Designing a nanobody against an excisionase family DNA binding protein from Actinomycetes

Target sequence: MSGGMHEKRLYRIEEAAQLLGMGRTKTFAELKEGRLRSVRIGRVRLIPAEYIDEFVELLKREADSDGG

Starting nanobody binder, numbered sequentially along the chain: EVQLVESGGGLVQAGDSLRLSCTASGRIGFDKAVAWFRQAPGKEREFVSVIDLFDDDTDYADSVRGRFSISADSAKNTVYLQMNSLKPEDTAVYYCAVIGIEDIEDAPSPSVYEHWGQGTQVTVSS

Predicted complex (target, then binder):
């Protein structure tokens, strides 16, 4: 996803999954565990761009801690 | 693919209660929502109720709100529709259907559903 102030700020779950290179099952599992965070507008669950970034950082930290 | 079977319909009198079941052939994931629709003779299928299996949130058509209650038992792969204070205008074939929760805002639209069961007939006499 490109940076910039006019970029998409809220993503549908399937859009976030595609951006993250994850399948449906893994994406919903990460959402259920709260590792990939989301917000709701009415009944619709959306994923802010910032939460996608935070999830990637979480994964990077986990991968680095496996070095021991 | 998960297949759905509706059951529990019957002939009842106005004011009676009835509980419908929507049983799945396999596990319905928490990434799904299950909706009930109904179709009276000569009319189009209309939305009745939906349950979001991710957080068990529910919604209802205005015509049934306060009288009908939807719930899920994931251990039994079953979604229930408890119908109280039944009226003759509730007479219809009732269907259940599944969509992904990412499309929950479209749940009231029958056109987004690809698979329907045979339905279960509910007849409410006055």
């Amino acid at each position: 996803m490109s940076g910039g102030m006019h970029e998409k700020r809220l993503y549908r779950i399937e859009e976030a999954a595609q951006l993250l290179g994850m399948g449906r099952t893994k994406t919903f599992a990460e959402l259920k565990e709260g590792r990939l965070r989301s917000v709701r507008i009415g009944r619709v669950r959306l994923i802010p761009a910032e939460y996608i970034d935070e999830f990637v950082e979480l994964l990077k930290r986990e991968a680095d801690s496996d070095g021991g | 693919e998960v297949q759905l079977v509706e059951s529990g319909g019957g002939l009842v009198q106005a004011g009676d209660s009835l509980r419908l079941s929507c049983t799945a052939s396999g596990r319905i994931g928490f990434d799904k929502a299950v909706a009930w629709f109904r179709q009276a003779p000569g009319k189009e299928r209309e939305f009745v109720s939906v349950i979001d299996l991710f957080d068990d949130d529910t919604d209802y058509a205005d015509s049934v709100r306060g009288r009908f209650s939807i719930s899920a038992d994931s251990a039994k792969n079953t979604v229930y529709l408890q119908m109280n204070s039944l009226k003759p205008e509730d007479t219809a074939v009732y269907y259940c259907a599944v969509i992904g929760i990412e499309d929950i805002e479209d749940a009231p639209s029958p056109s987004v559903y690809e698979h329907w069961g045979q339905g279960t007939q509910v007849t409410v006499s006055s």

All structures and binding effects here are computed rather than measured.

Problem: The template, meaning the best design so far, is initially the starting binder. Its Lys32, in CDR1, lies near the like-charged target Arg24. What happens to predicted affinity when p.Lys32Asp is introduced?

Solution: Predicted affinity falls, and the mutant cannot be placed reliably on the target. An acid looks suited to arginine, but it may add too much negative charge beside binder Asp31, which already pairs with Arg24.

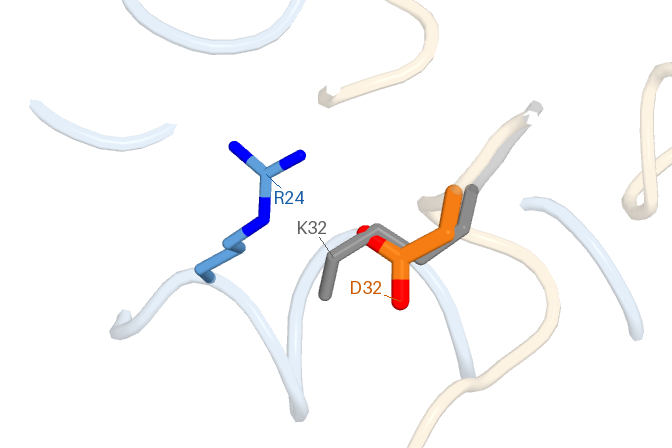
Close-up of p.Lys32Asp and target Arg24, with the old side chain gray, the new one orange and target residues blue. Dashes in these pictures mark polar contacts in a single prediction; the text follows the consensus of the predictions, so the two can differ.

Problem: In CDR2, binder Asp55 forms salt bridges with target Arg40 and Arg45, while Asp59 rests against target Arg43. If the binder carried p.Asp55Tyr and p.Asp59Gly, would modelled binding get stronger?

Solution: No, it is predicted to weaken, with no dependable binding position. Removing acids from an arginine-rich surface is a plausible cause, though the two effects cannot be separated.

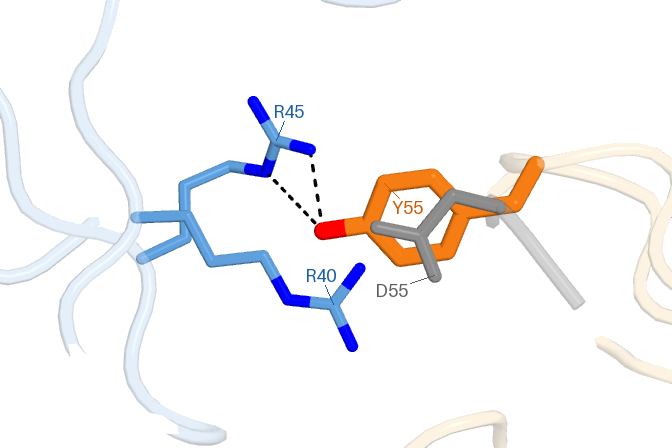
Close-up of p.Asp55Tyr with target Arg40 and Arg45.

Problem: Binder Phe54, in CDR2, nestles against target Phe28, Leu31, Lys32 and Arg45, with a backbone hydrogen bond to that lysine. Explain what p.Phe54Tyr does to predicted binding.

Solution: It impairs predicted binding and leaves the docking uncertain. The added hydroxyl may be hard to accommodate on this largely nonpolar patch.

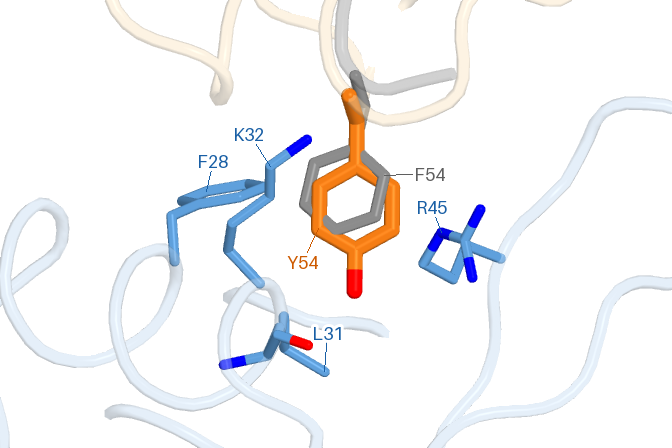
Close-up of p.Phe54Tyr with target Phe28, Leu31, Lys32 and Arg45.

Problem: Binder Phe30, in CDR1, lies against target Phe28, Ala29 and Lys32. Glu102, in CDR3, pairs with target Arg24, makes a backbone hydrogen bond to Arg12, touches Ile13 and sits near the like-charged Glu14. What happens to computed affinity with p.Phe30Tyr and p.Glu102Arg?

Solution: Computed affinity falls sharply, and no trustworthy complex emerges. Reversing the charge that faces Arg24 probably hurts, but the tyrosine may contribute.

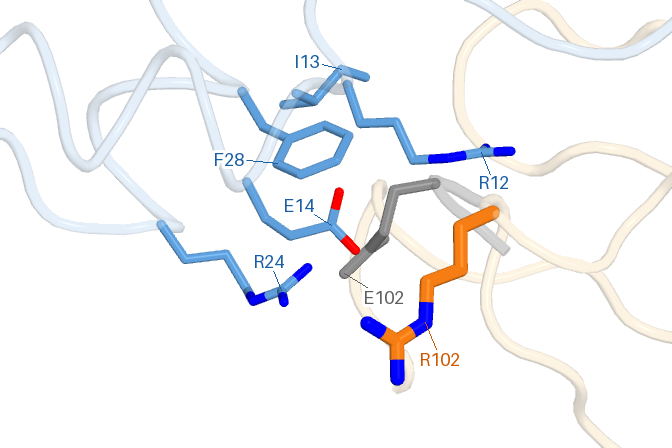
Close-up of p.Glu102Arg with target Arg12, Ile13, Glu14, Arg24 and Phe28.

Problem: Binder Phe30 covers target Phe28, Ala29 and Lys32. If the binder carried p.Phe30Leu alone, would predicted binding get stronger?

Solution: No, it is predicted to weaken, and the mutant's placement is unclear. Leucine is hydrophobic too, but may not match the broad ring's fit against this helix.

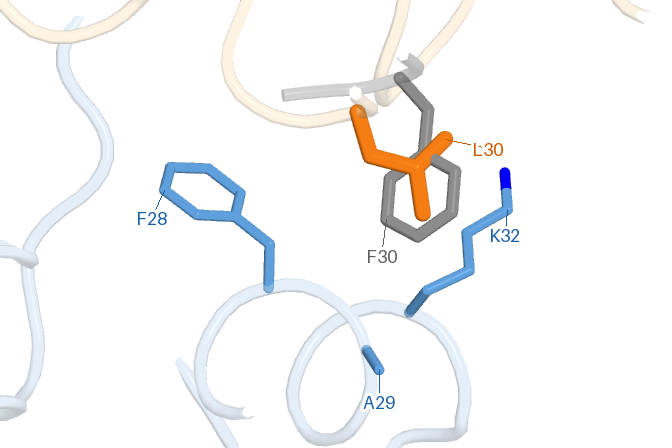
Close-up of p.Phe30Leu with target Phe28, Ala29 and Lys32.

Problem: Binder Ile104, in CDR3, leans on target Arg43. Explain what p.Ile104Val does to modelled binding.

Solution: It leaves modelled binding about unchanged, and the template stays. Valine still reaches Arg43, so isoleucine's extra carbon seems dispensable.

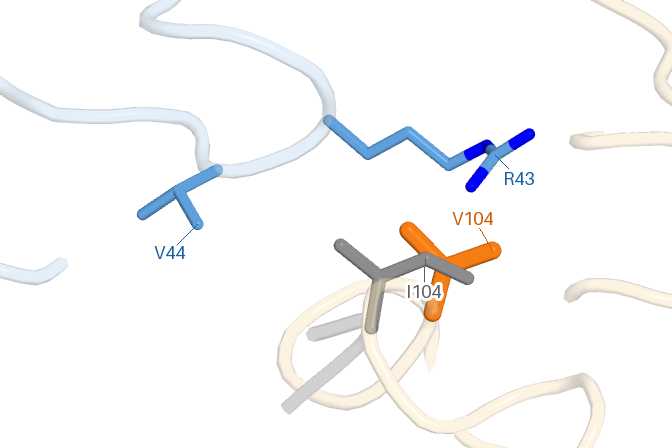
Close-up of p.Ile104Val with target Arg43 and Val44.

Problem: Binder Glu102 bridges to target Arg24 and lies by Arg12, Ile13 and Glu14. What happens to predicted affinity when p.Glu102Asp is introduced?

Solution: Predicted affinity falls, without a reliable bound arrangement. The charge is preserved, which suggests that glutamate's longer reach matters.

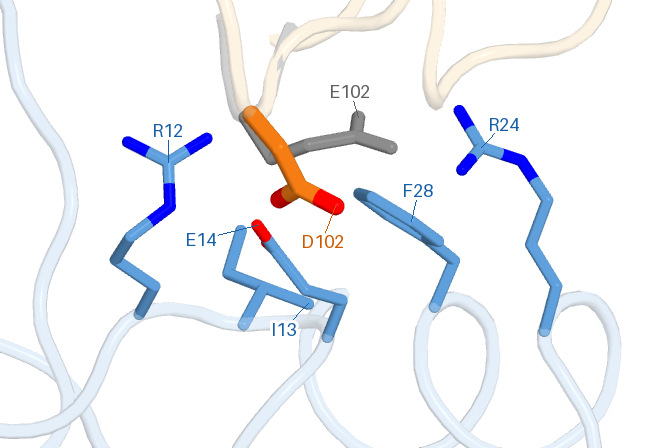
Close-up of p.Glu102Asp, laid onto the template's pose, with target Arg12, Ile13, Glu14, Arg24 and Phe28.

Problem: Binder Asp59 touches target Arg43, and Ile101, in CDR3, touches target Phe28. Would p.Asp59Tyr with p.Ile101Trp strengthen computed binding?

Solution: No, computed binding weakens, and where the mutant sits is uncertain. Tryptophan may be too bulky, or the lost acid may matter.

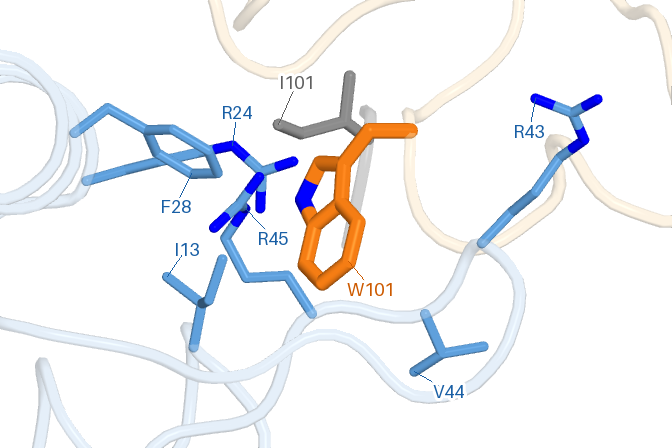
Close-up of p.Ile101Trp with target Ile13, Arg24, Phe28, Arg43, Val44 and Arg45.

Problem: Binder Ile101 meets the ring of target Phe28. Explain what p.Ile101Leu does to predicted binding.

Solution: It enhances predicted binding, and this mutant becomes the template. Leucine keeps the Phe28 contact. Binder Glu105 gains a salt bridge with target Arg12 and a backbone hydrogen bond to Arg43, which binder Pro108 now touches too. The different branching probably lets CDR3 settle more favorably.

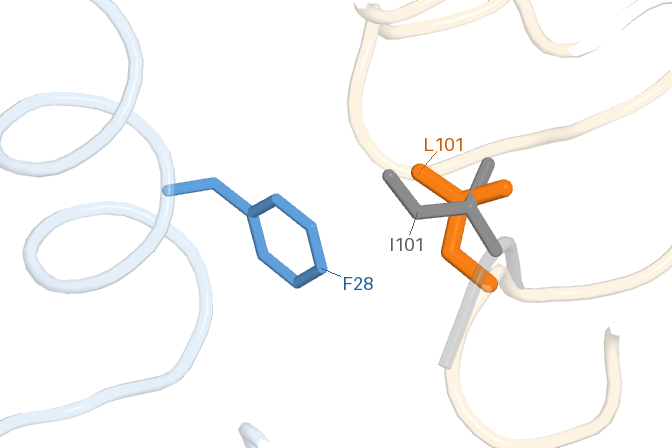
Close-up of p.Ile101Leu with target Phe28.

Problem: Binder Leu101 rests on target Phe28, and Glu102 pairs with target Arg24. What happens to modelled affinity with p.Leu101Ala and p.Glu102Phe?

Solution: Modelled affinity falls steeply, and the complex is poorly defined. Shrinking a hydrophobic side chain and removing a salt-bridging acid could each be responsible.

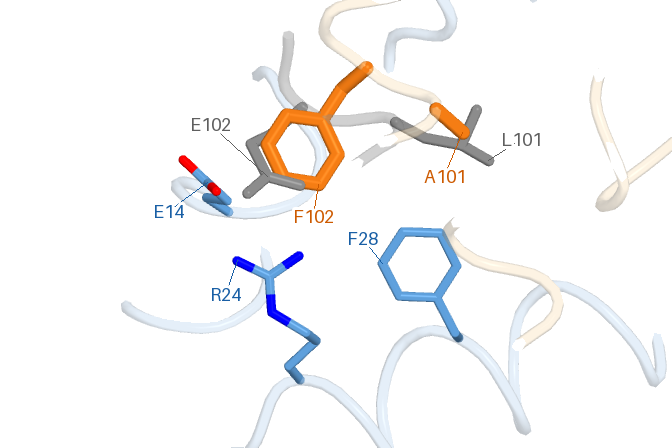
Close-up of p.Leu101Ala and p.Glu102Phe with target Glu14, Arg24 and Phe28.

Problem: Binder Pro108, in CDR3, lies against target Arg43. If the binder carried p.Pro108Glu, would predicted binding get stronger?

Solution: Yes, it is predicted to strengthen, and the replacement joins the template. Glu108 forms a salt bridge with Arg43, and binder Ile104 gains a backbone hydrogen bond to the same residue. An acid likely complements this arginine better than proline does.

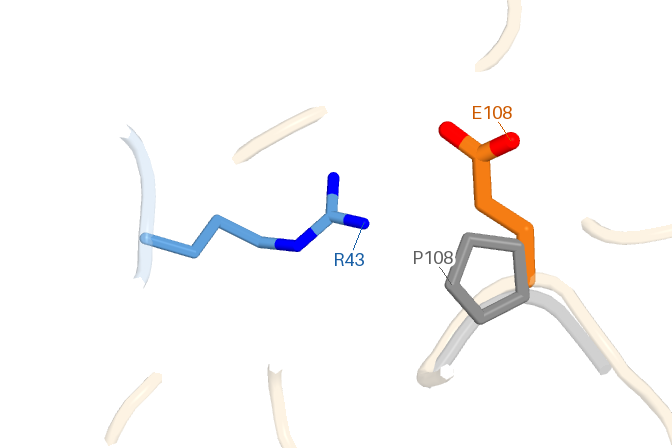
Close-up of p.Pro108Glu with target Arg43.

Problem: Binder Asp55 pairs with target Arg40 and Arg45, while Gly100, in CDR3, only grazes target Arg24. Explain what p.Asp55Glu with p.Gly100Arg does to computed binding.

Solution: Computed binding is about unchanged, so the template stays. Glu55 keeps the salt bridges, and Arg100 brings a like charge near Arg24. Binder Glu102 gains contact with target Glu14 and Phe28 and a backbone hydrogen bond to Arg12. Both replacements may be neutral, or their effects may cancel.

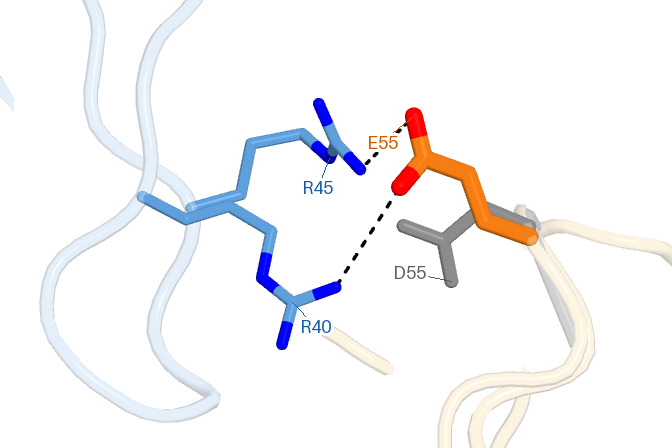
Close-up of p.Asp55Glu with target Arg40 and Arg45.

Problem: Binder Gly100 skims target Arg24, and Leu101 contacts target Phe28. What happens to predicted affinity with p.Gly100Leu and p.Leu101Phe?

Solution: Predicted affinity falls greatly. Leu100 hardly engages Arg24, while Phe101 spreads across target Ile13, Phe28 and Arg45. Binder Phe30 loses Phe28, Asp57 no longer lies snugly against target Arg40, and Glu102 nears the like-charged target Glu14. The combined bulk may displace neighboring contacts.

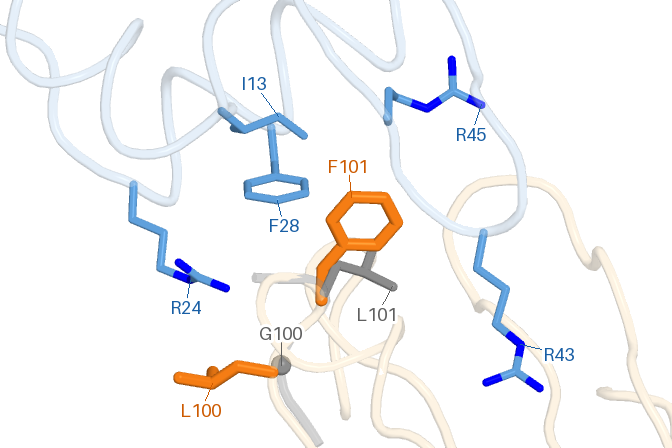
Close-up of p.Gly100Leu and p.Leu101Phe with target Ile13, Arg24, Phe28, Arg43 and Arg45.

Problem: Binder Ala107, in CDR3, just brushes target Arg43. If the binder carried p.Ala107Trp, would modelled binding get stronger?

Solution: No, modelled binding weakens. Tryptophan lies against Arg43, and binder Asp52 gains a salt bridge with target Arg45. However, binder Phe54 loses target Phe28, Asp57 loosens against Arg40, and Ile104 loses its hydrogen bond to Arg43. The large ring seems to shift the interface.

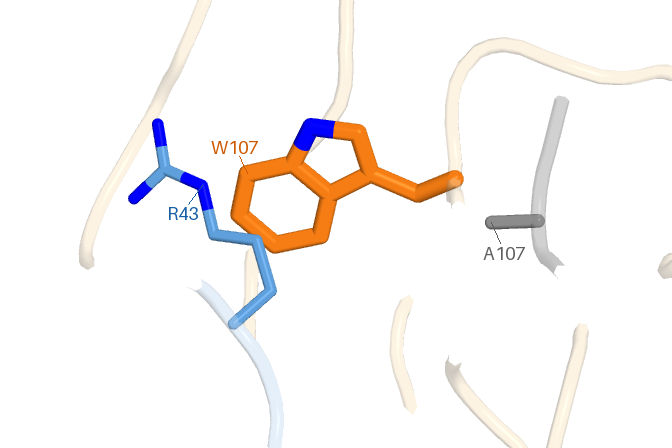
Close-up of p.Ala107Trp with target Arg43.

Problem: Binder Asp57, in CDR2, touches target Arg40 and forms a salt bridge with it. Explain what p.Asp57Tyr does to predicted binding.

Solution: It leaves predicted binding about unchanged and is not kept. Tyrosine lies across target Arg40, Gly42 and Arg43, and this wider contact may offset the lost salt bridge.

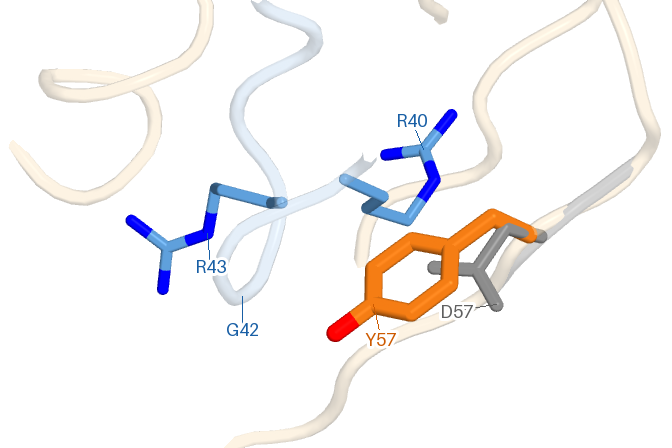
Close-up of p.Asp57Tyr with target Arg40, Gly42 and Arg43.

Problem: Binder Asp57 still pairs with target Arg40. What happens to computed affinity when p.Asp57Trp is introduced?

Solution: Computed affinity holds roughly steady, and the template stays. Tryptophan contacts target Arg40 and Arg43, while binder Ile104 loses its hydrogen bond to Arg43. Again, a ring against arginines appears to substitute for the acid.

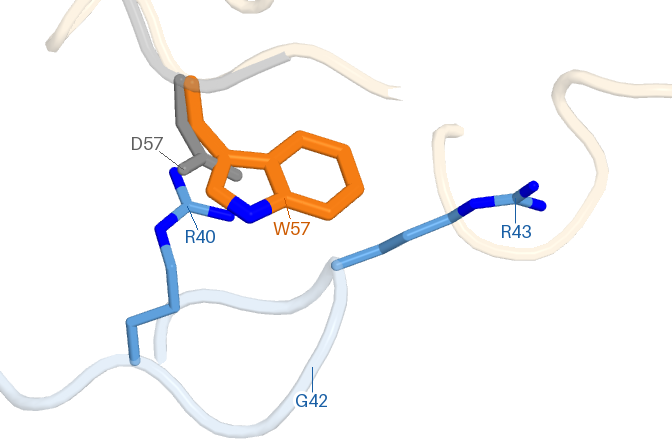
Close-up of p.Asp57Trp with target Arg40, Gly42 and Arg43.

Problem: Binder Phe30 touches target Phe28, Ala29 and Lys32. Glu105, in CDR3, pairs with target Arg12, contacts Val44 and makes a backbone hydrogen bond to Arg43. Would p.Phe30Met with p.Glu105Trp strengthen predicted binding?

Solution: No, it is predicted to weaken greatly. Methionine keeps Phe28 and Lys32 but misses Ala29. Tryptophan retains the Arg43 and Val44 contacts but gives up the Arg12 salt bridge. Losing either the ring or the acid could explain the decline.

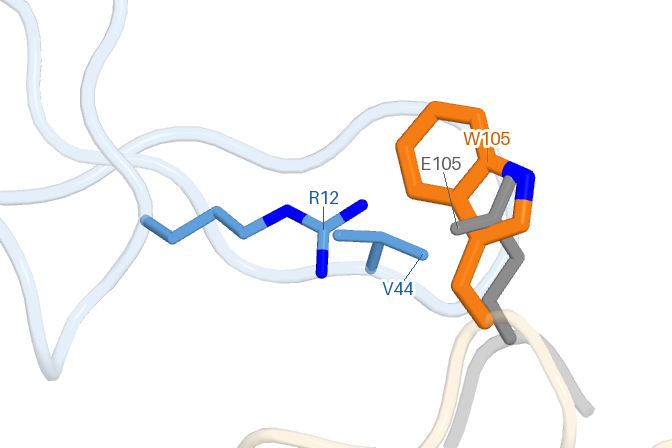
Close-up of p.Glu105Trp with target Arg12 and Val44.

Problem: Binder Gly100 scarcely reaches target Arg24, and Asp106, also in CDR3, has no lasting target contact. Explain what p.Gly100Arg with p.Asp106Asn does to modelled binding.

Solution: It greatly enhances modelled binding, and both replacements enter the template. Arg100 sits near the like-charged Arg24, and Asn106 makes no consistent contact. Binder Glu102 gains contact with target Glu14 and Phe28, while Ile104 loses target Val44. These contacts do not explain so large a gain. Arg100 brought no net benefit alongside Glu55, and neither replacement is tested alone, so the credit belongs to the pair.

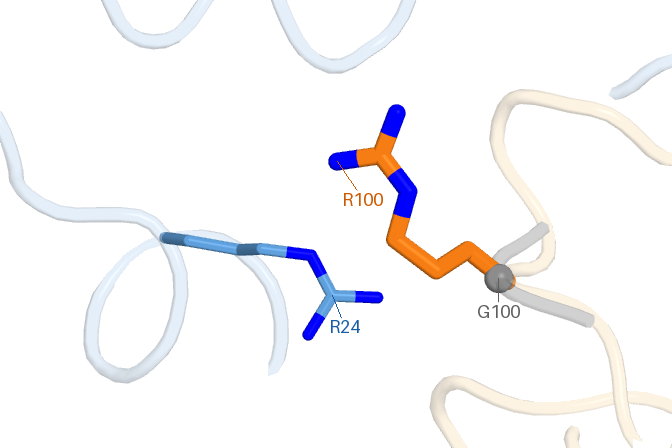
Close-up of p.Gly100Arg with target Arg24.

Problem: Binder Phe54 now contacts target Leu31, Lys32 and Arg45, with its backbone hydrogen bond to Lys32, and Ala107 grazes target Arg43. What happens to predicted affinity with p.Phe54Ile and p.Ala107Pro?

Solution: Predicted affinity falls sharply. Isoleucine keeps Leu31, Arg45 and the hydrogen bond but trades its other contact with Lys32 for target Phe28. Proline presses on Arg43, and binder Asp52 gains salt bridges with target Arg40 and Arg45. Yet binder Asp31 and Ile104 lose backbone hydrogen bonds to target Arg24 and Arg43 respectively, and Glu102 leaves target Glu14. The missing ring or a stiffer CDR3 may unsettle the fit.

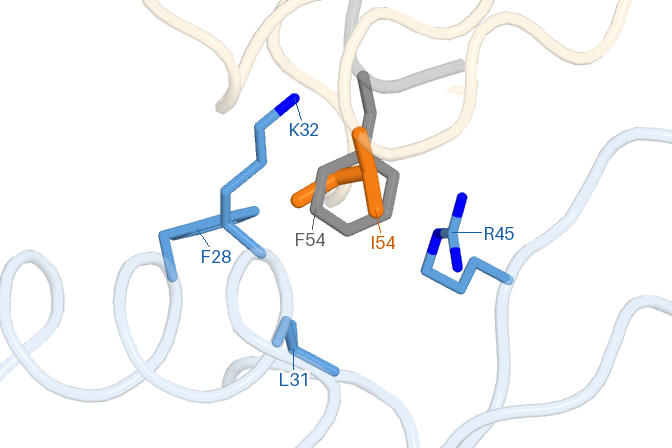
Close-up of p.Phe54Ile with target Phe28, Leu31, Lys32 and Arg45.

The best design carries p.Gly100Arg, p.Ile101Leu, p.Asp106Asn and p.Pro108Glu. It is predicted to bind far better than the starting binder, with a confidently modelled interface.

Final sequence: EVQLVESGGGLVQAGDSLRLSCTASGRIGFDKAVAWFRQAPGKEREFVSVIDLFDDDTDYADSVRGRFSISADSAKNTVYLQMNSLKPEDTAVYYCAVIRLEDIENAESPSVYEHWGQGTQVTVSS

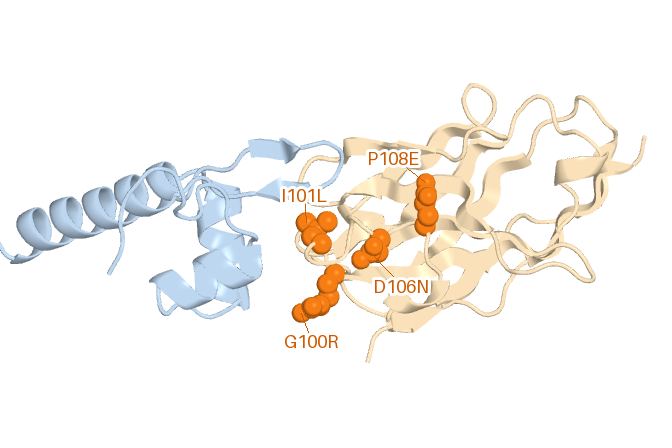
The whole final complex, with the target pale blue, the binder pale orange and side chains that differ from the start as orange spheres.

The predictions favor hydrophobic side chains against the target's Phe28, Leu31 and Lys32: phenylalanine at binder positions 30 and 54, and leucine at 101. They also favor acids facing the target's arginines. Binder Asp31 and Glu102 meet Arg24, Glu105 meets Arg12, Asp55 meets Arg40 and Arg45, and Asp59 meets Arg43, which the backbone at 104 and 105 also holds. Glu108 helps when introduced, although its salt bridge is absent from the final model. Arg100 and Asn106 are favored together, for unclear reasons. Position 57 accepts aspartate, tyrosine or tryptophan, and 104 accepts isoleucine or valine.

The predictions argue against replacing either phenylalanine, shortening Glu102, making binder Lys32 acidic or putting tryptophan at 107. Mutants with an aromatic ring at 101, or without the acid at 55, 59, 102 or 105, also fare worse, though each carries a second replacement that may share the blame.